The starting design is a 113-residue nanobody directed at a putative DNA-binding protein. Structures and outcomes here are computed rather than measured: each shift in binding reflects how a structure prediction model rates the variant's interface.

Target sequence: MTTEELKYILLGLRNLTDENEIAEFKEAKSGYDFSKLGKYFSALSNEANLKGVPYAWLVFGIENKKHAIVGSQFRPKRKDLDSMKSEIANKTTNRITFIEIYELNEPEGRVVMFQIPSAPKGFPISFEGTITDETMKSFLL

Starting nanobody: DVQLQASGGGSVQAGGSLRLSCVASQNISSILAMGWYRQVPGSQRERVALIAAGEALYAGSVEGRFTISRDNAKNSIYLQMNNLKPEDSAVYYCRAINFALYWGQGTQVTVSS

Numbering runs sequentially along each chain, not by an antibody scheme. The nanobody lies along a helical stretch of the target. Its CDR2 gathers around target E4, Y8 and L11, its CDR1 covers target G12, L13 and L16, and its CDR3 reaches target E5, I9 and P54. From the framework, Y37 hydrogen-bonds to target E5, and R47 forms a salt bridge with target E4.

Every change is in the binder and is made on the reference, the best design so far.

## Round 1: L50M

Binder L50, in CDR2, rests against target E4, E5 and Y8. With L50M, predicted affinity falls far below that of the reference. The model cannot place the variant with confidence. Methionine is similarly hydrophobic, so leucine's branched shape may be what matters.

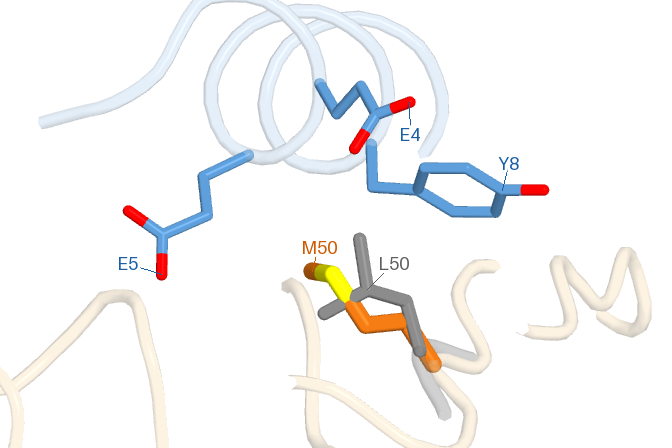
L50M beside target E4, E5 and Y8, with the old side chain gray, the new one orange and target residues blue. Each close-up shows one of several predicted models, with close polar atoms joined by dashes; the text counts only contacts that most of the models share.

## Round 2: L50W

L50W puts a large aromatic group against the same three target residues. Its predicted binding is judged far worse. Again no reliable complex emerges, and the two substitutions together suggest a space closely fitted to leucine.

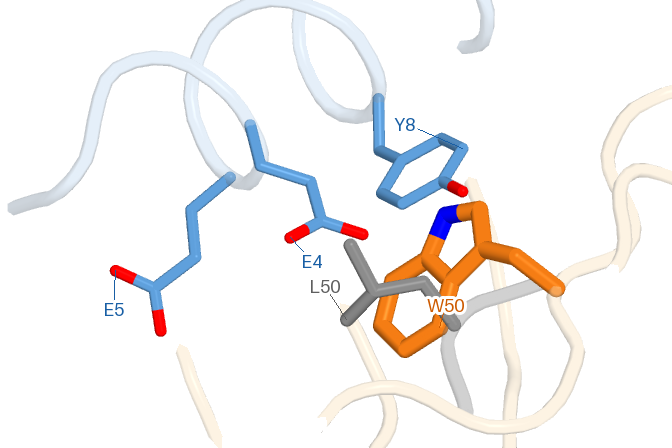
L50W with target E4, E5 and Y8.

## Round 3: E55R, N98S and A100G

Binder E55, in CDR2, touches target L11. In CDR3, N98 only grazes target Y55, and A100 has no lasting contact. Together, E55R, N98S and A100G greatly strengthen predicted binding, and this variant becomes the reference.

Binder R55 still touches target L11, while S98 and G100 each make a hydrogen bond involving backbone with target Y55. Binder R47 and R95 gain salt bridges to target E5, and F99 gains target L13, though a few contacts with target E4 and I9 lapse. Smaller residues may let CDR3 settle against the target strand, and arginine may suit the acidic helix, but no single change can be credited.

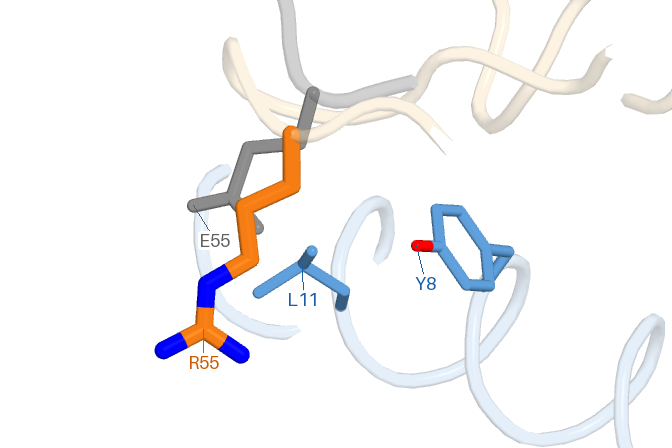
E55R with target Y8 and L11.

## Round 4: A56T

Binder A56 hydrogen-bonds through its backbone to target Y8. For the A56T variant, binding is predicted to deteriorate. Threonine keeps that bond, so the contacts do not explain the loss.

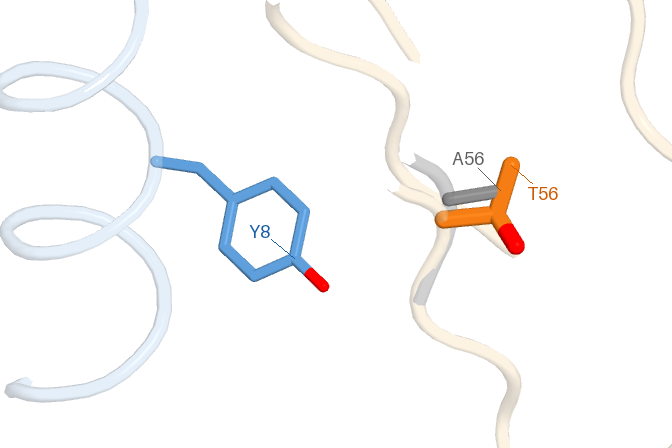
A56T with target Y8.

## Round 5: S30M, L57D and S98N

Binder S30 brushes target L16. Binder L57 lies against target E4 and Y8, with a backbone hydrogen bond to the latter, and S98 bonds to target Y55. With S30M, L57D and S98N, computed affinity drops far below the reference.

Binder M30 reaches target V53, and N98 touches target I9 but loses the bond to Y55. Binder D57 keeps its hold on target Y8 while bringing a negative charge close to target E4. Repulsion is a plausible cause, although the three effects cannot be separated.

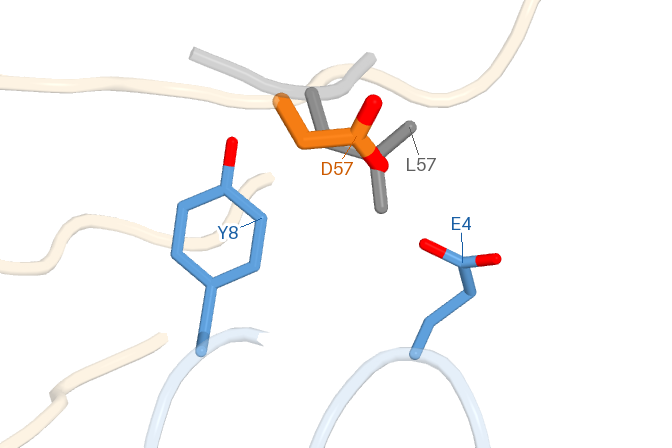
L57D with target E4 and Y8.

## Round 6: A52P

Binder A52 nestles against target Y8 and L11. The A52P variant is rated far worse in predicted binding, and its position on the target is uncertain. Proline restricts the backbone and removes an amide hydrogen, either of which could distort CDR2.

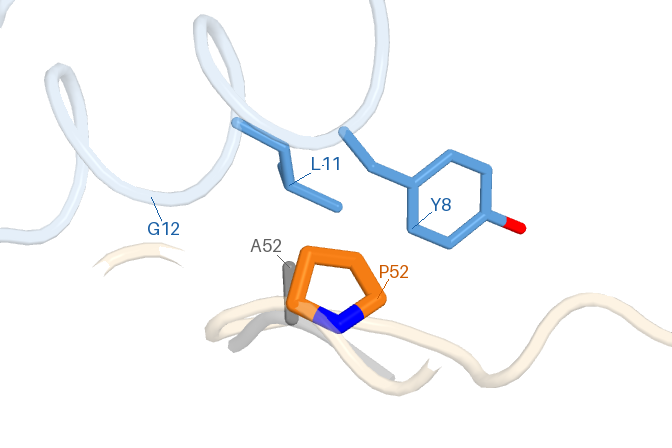
A52P, laid onto the earlier design's pose, with target Y8, L11 and G12.

## Round 7: R95S, F99L and G100W

Binder R95 forms a salt bridge with target E5. Binder F99 sits among target L13, I22, A23, V53, Y55 and W57, and its backbone pairs with that of Y55, to which G100 also bonds. Combining R95S, F99L and G100W sharply weakens modelled binding. No dependable pose is found. The lost charge, the missing ring or the added bulk could each be responsible.

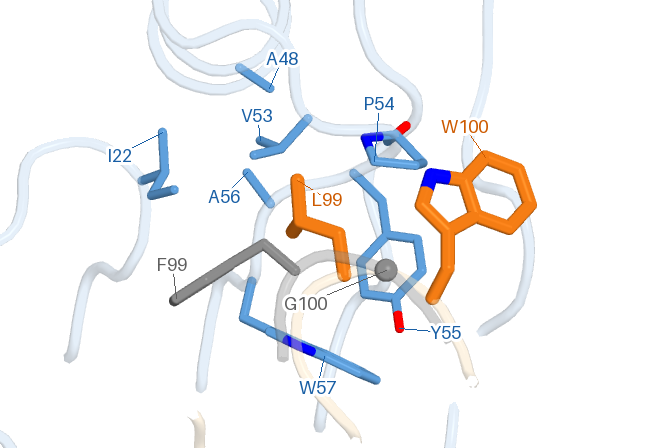
F99L and G100W, laid onto the earlier design's pose, with target residues including I22, V53, Y55 and W57.

## Round 8: S30H, L57R and L101Y

Binder S30 and L101 are peripheral, the first skimming target L16 and the second target M1 and Y55, while L57 covers target E4 and Y8. With S30H, L57R and L101Y, binding is expected to deteriorate greatly. The model settles on no convincing arrangement. Arginine might complement target E4, but any such benefit is invisible in this combination.

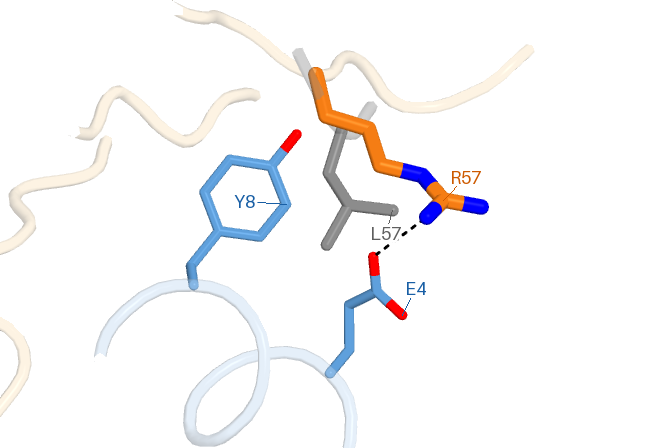
L57R with target E4 and Y8.

## Round 9: G100L

Binder G100 has no side chain and meets target Y55 through a backbone hydrogen bond. G100L leaves predicted affinity far lower than the reference.

The leucine finds no steady partner. Binder S98 also loses its bond to target Y55, and R47 and R95 lose their salt bridges to target E5. Glycine probably allows a close approach or a backbone shape that larger residues hinder, which fits the rounds with alanine and tryptophan here.

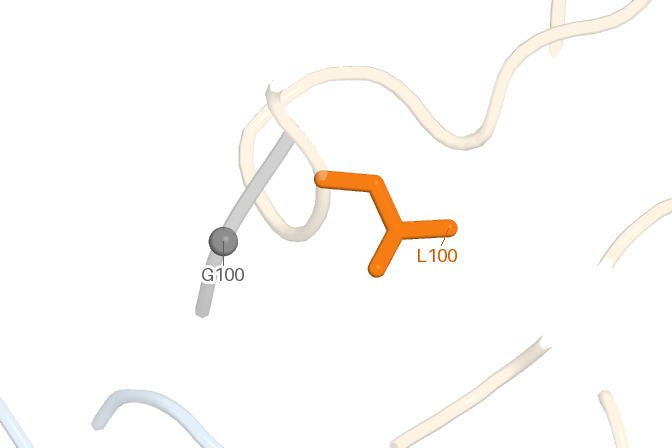
G100L, with the old binder laid onto the new pose and no target residue close enough to be drawn.

## Round 10: L32S

Binder L32, in CDR1, covers target G12, L13 and L16. Predicted binding of the L32S variant is judged far worse.

Serine keeps target G12 and L13 and gains hydrogen bonds to target E21, but gives up L16. Binder F99 also loses target L13 and I22. The new polar bonds apparently cannot replace the hydrophobic cover that leucine provides.

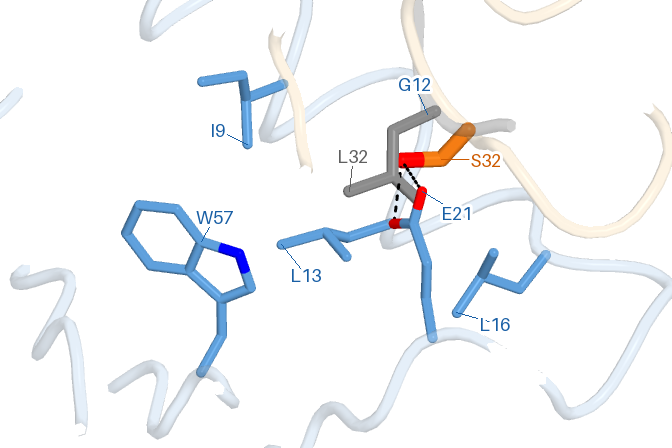
L32S with target residues including G12, L13, L16 and E21.

## Round 11: L57E

L57E alone replaces the binder leucine that lies across target E4 and Y8. The change strongly weakens predicted binding.

Glutamate still touches target Y8, but loses the backbone hydrogen bond and sits near the like charge of target E4. The echo of round 5 supports the inference that an acid is poorly suited here.

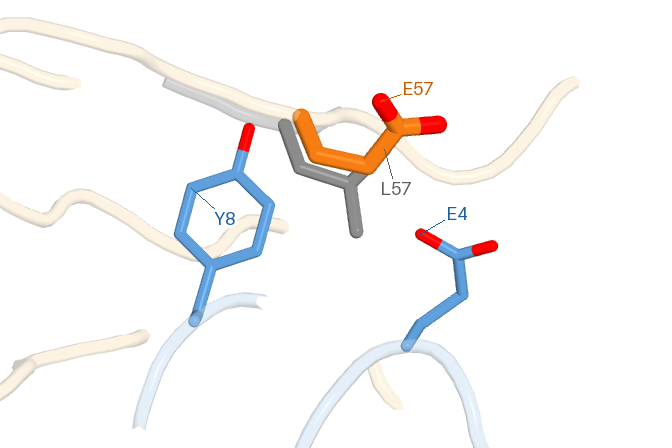
L57E with target E4 and Y8.

## Round 12: I97N, S98L and F99W

Binder I97 touches target I9, S98 bonds to target Y55, and F99 fills the hydrophobic site beside that tyrosine. For the variant with I97N, S98L and F99W, modelled binding deteriorates severely. No trustworthy placement results. One hydrophobic contact turns polar while two side chains grow, and their shares of the loss are unknown.

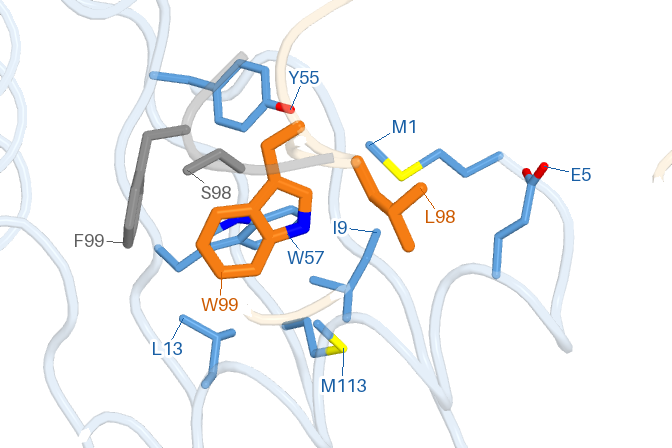
F99W and S98L, laid onto the earlier design's pose, with target residues including I9, L13, Y55 and W57.

## Round 13: F99P

Binder F99 engages the target both through its ring and through backbone pairing with target Y55. F99P puts computed affinity far below the reference, and the complex cannot be modelled confidently. Proline lacks the aromatic ring and cannot donate a backbone hydrogen bond, so it probably undermines both interactions.

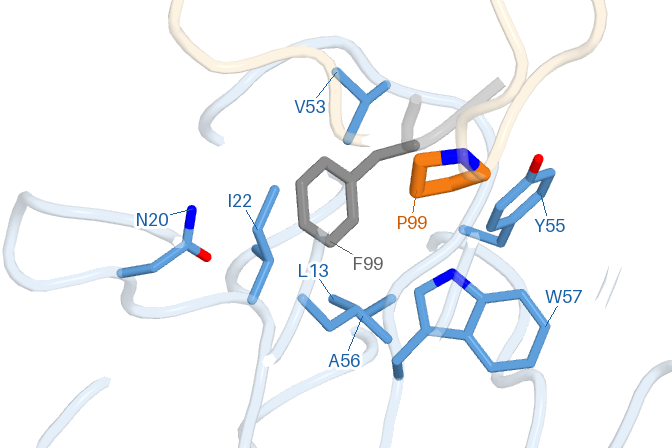
F99P, laid onto the earlier design's pose, with target residues including L13, I22, V53, Y55 and W57.

## Round 14: L32F

L32F enlarges the binder side chain over target G12, L13 and L16. Its predicted binding is judged worse.

The ring gains target I9 but loses L16, and binder Y37 and R47 both lose their polar links to target E5. Phenylalanine appears to shift the fit. It costs less than serine, consistent with a site that prefers a hydrophobic group of leucine's size.

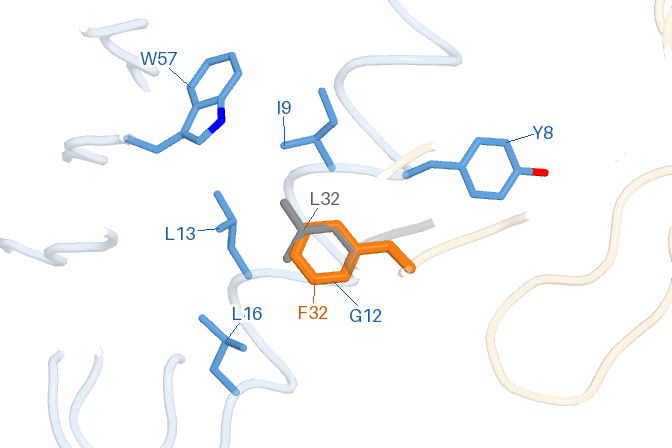
L32F with target residues including I9, G12, L13 and L16.

## Round 15: I97F

Binder I97 leans on target I9. I97F strengthens predicted binding, and the variant becomes the reference.

Phenylalanine spans both target E5 and I9. Binder R47 and L50 regain contact with target E4, although R47 gives up its salt bridge to E5. The broader ring probably covers more of the helix surface.

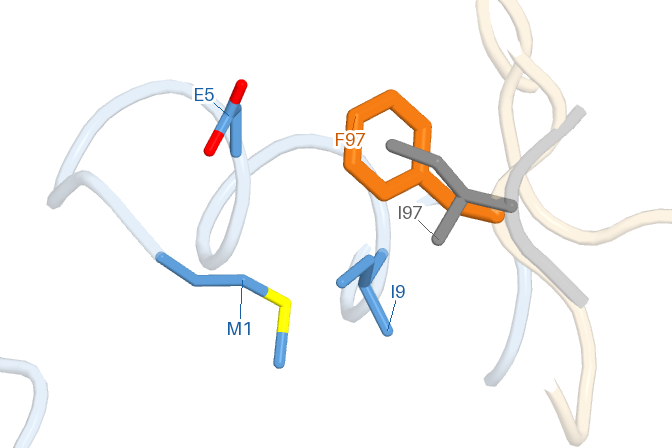
I97F with target M1, E5 and I9.

## Round 16: S98D

In the current reference, binder S98 makes only glancing contact with target Y55 and W57. For S98D, binding is predicted to deteriorate greatly.

Aspartate merely skirts target P54 and Y55, while the neighboring binder F99 loses target L13, I22 and A23. A larger, charged residue here may pull the ring out of its site, so even a lightly contacting position can matter.

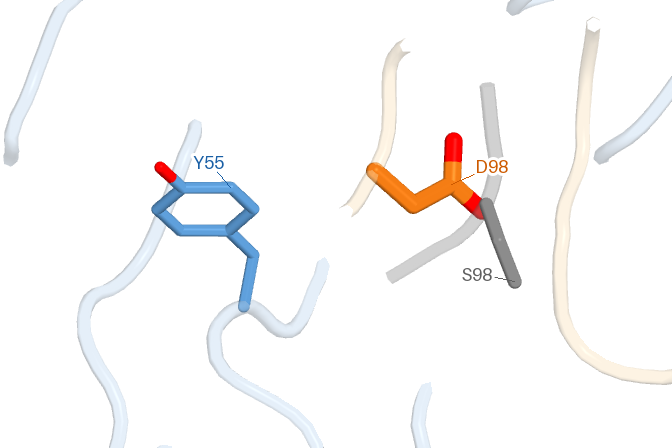
S98D with target Y55.

## Round 17: L57Y

L57Y places an aromatic ring where the binder's leucine meets target E4 and Y8. Predicted affinity is much lower than that of the reference.

Tyrosine touches target Y8 but loses E4 and the backbone hydrogen bond. Binder R47 gains contact with target Y8, while A33 loses it and Y37 loses its bond to target E5. Since tyrosine is uncharged, shape as well as charge seems to matter at this position.

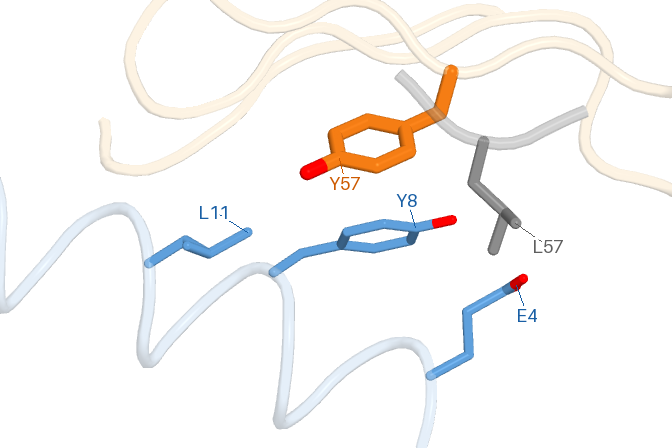
L57Y with target E4, Y8 and L11.

## What this target asks of a binder

The best design comes from round 15 and carries E55R, I97F, N98S and A100G. Its interface is modelled confidently, and its predicted binding is far better than that of the start.

Final nanobody: DVQLQASGGGSVQAGGSLRLSCVASQNISSILAMGWYRQVPGSQRERVALIAAGRALYAGSVEGRFTISRDNAKNSIYLQMNNLKPEDSAVYYCRAFSFGLYWGQGTQVTVSS

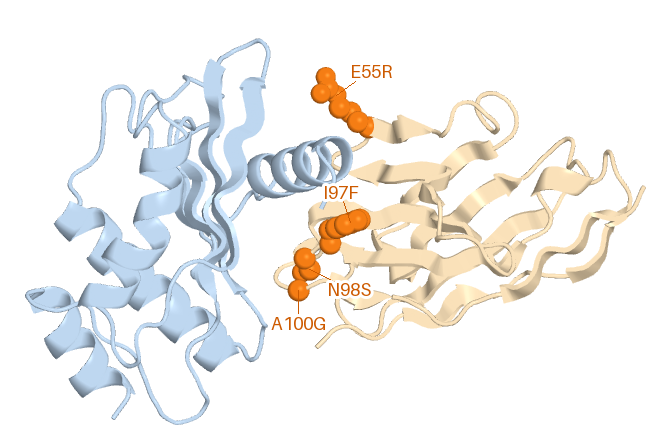
The whole final complex, with the target pale blue, the binder pale orange and the side chains that differ from the start as orange spheres.

Along the target helix, the predictions favor closely fitted hydrophobic side chains: leucine at binder positions 32, 50 and 57, alanine at 52 and 56, and phenylalanine at 97 over target E5 and I9. Binder Y37 and R95 supply polar partners for target E5, though neither is tested alone. Binder R55 is likewise supported only as part of a combination.

At the target strand, the predictions favor phenylalanine at binder position 99, with its ring among target L13, I22, A23, V53 and W57 and its backbone paired with target Y55. Small neighbors, serine at 98 and glycine at 100, appear to keep it seated.

They disfavor acids at binder positions 57 and 98, proline at 52 and 99, bulky replacements at 32, 50, 57 and 100, and trading hydrophobic cover at 32 for hydrogen bonds.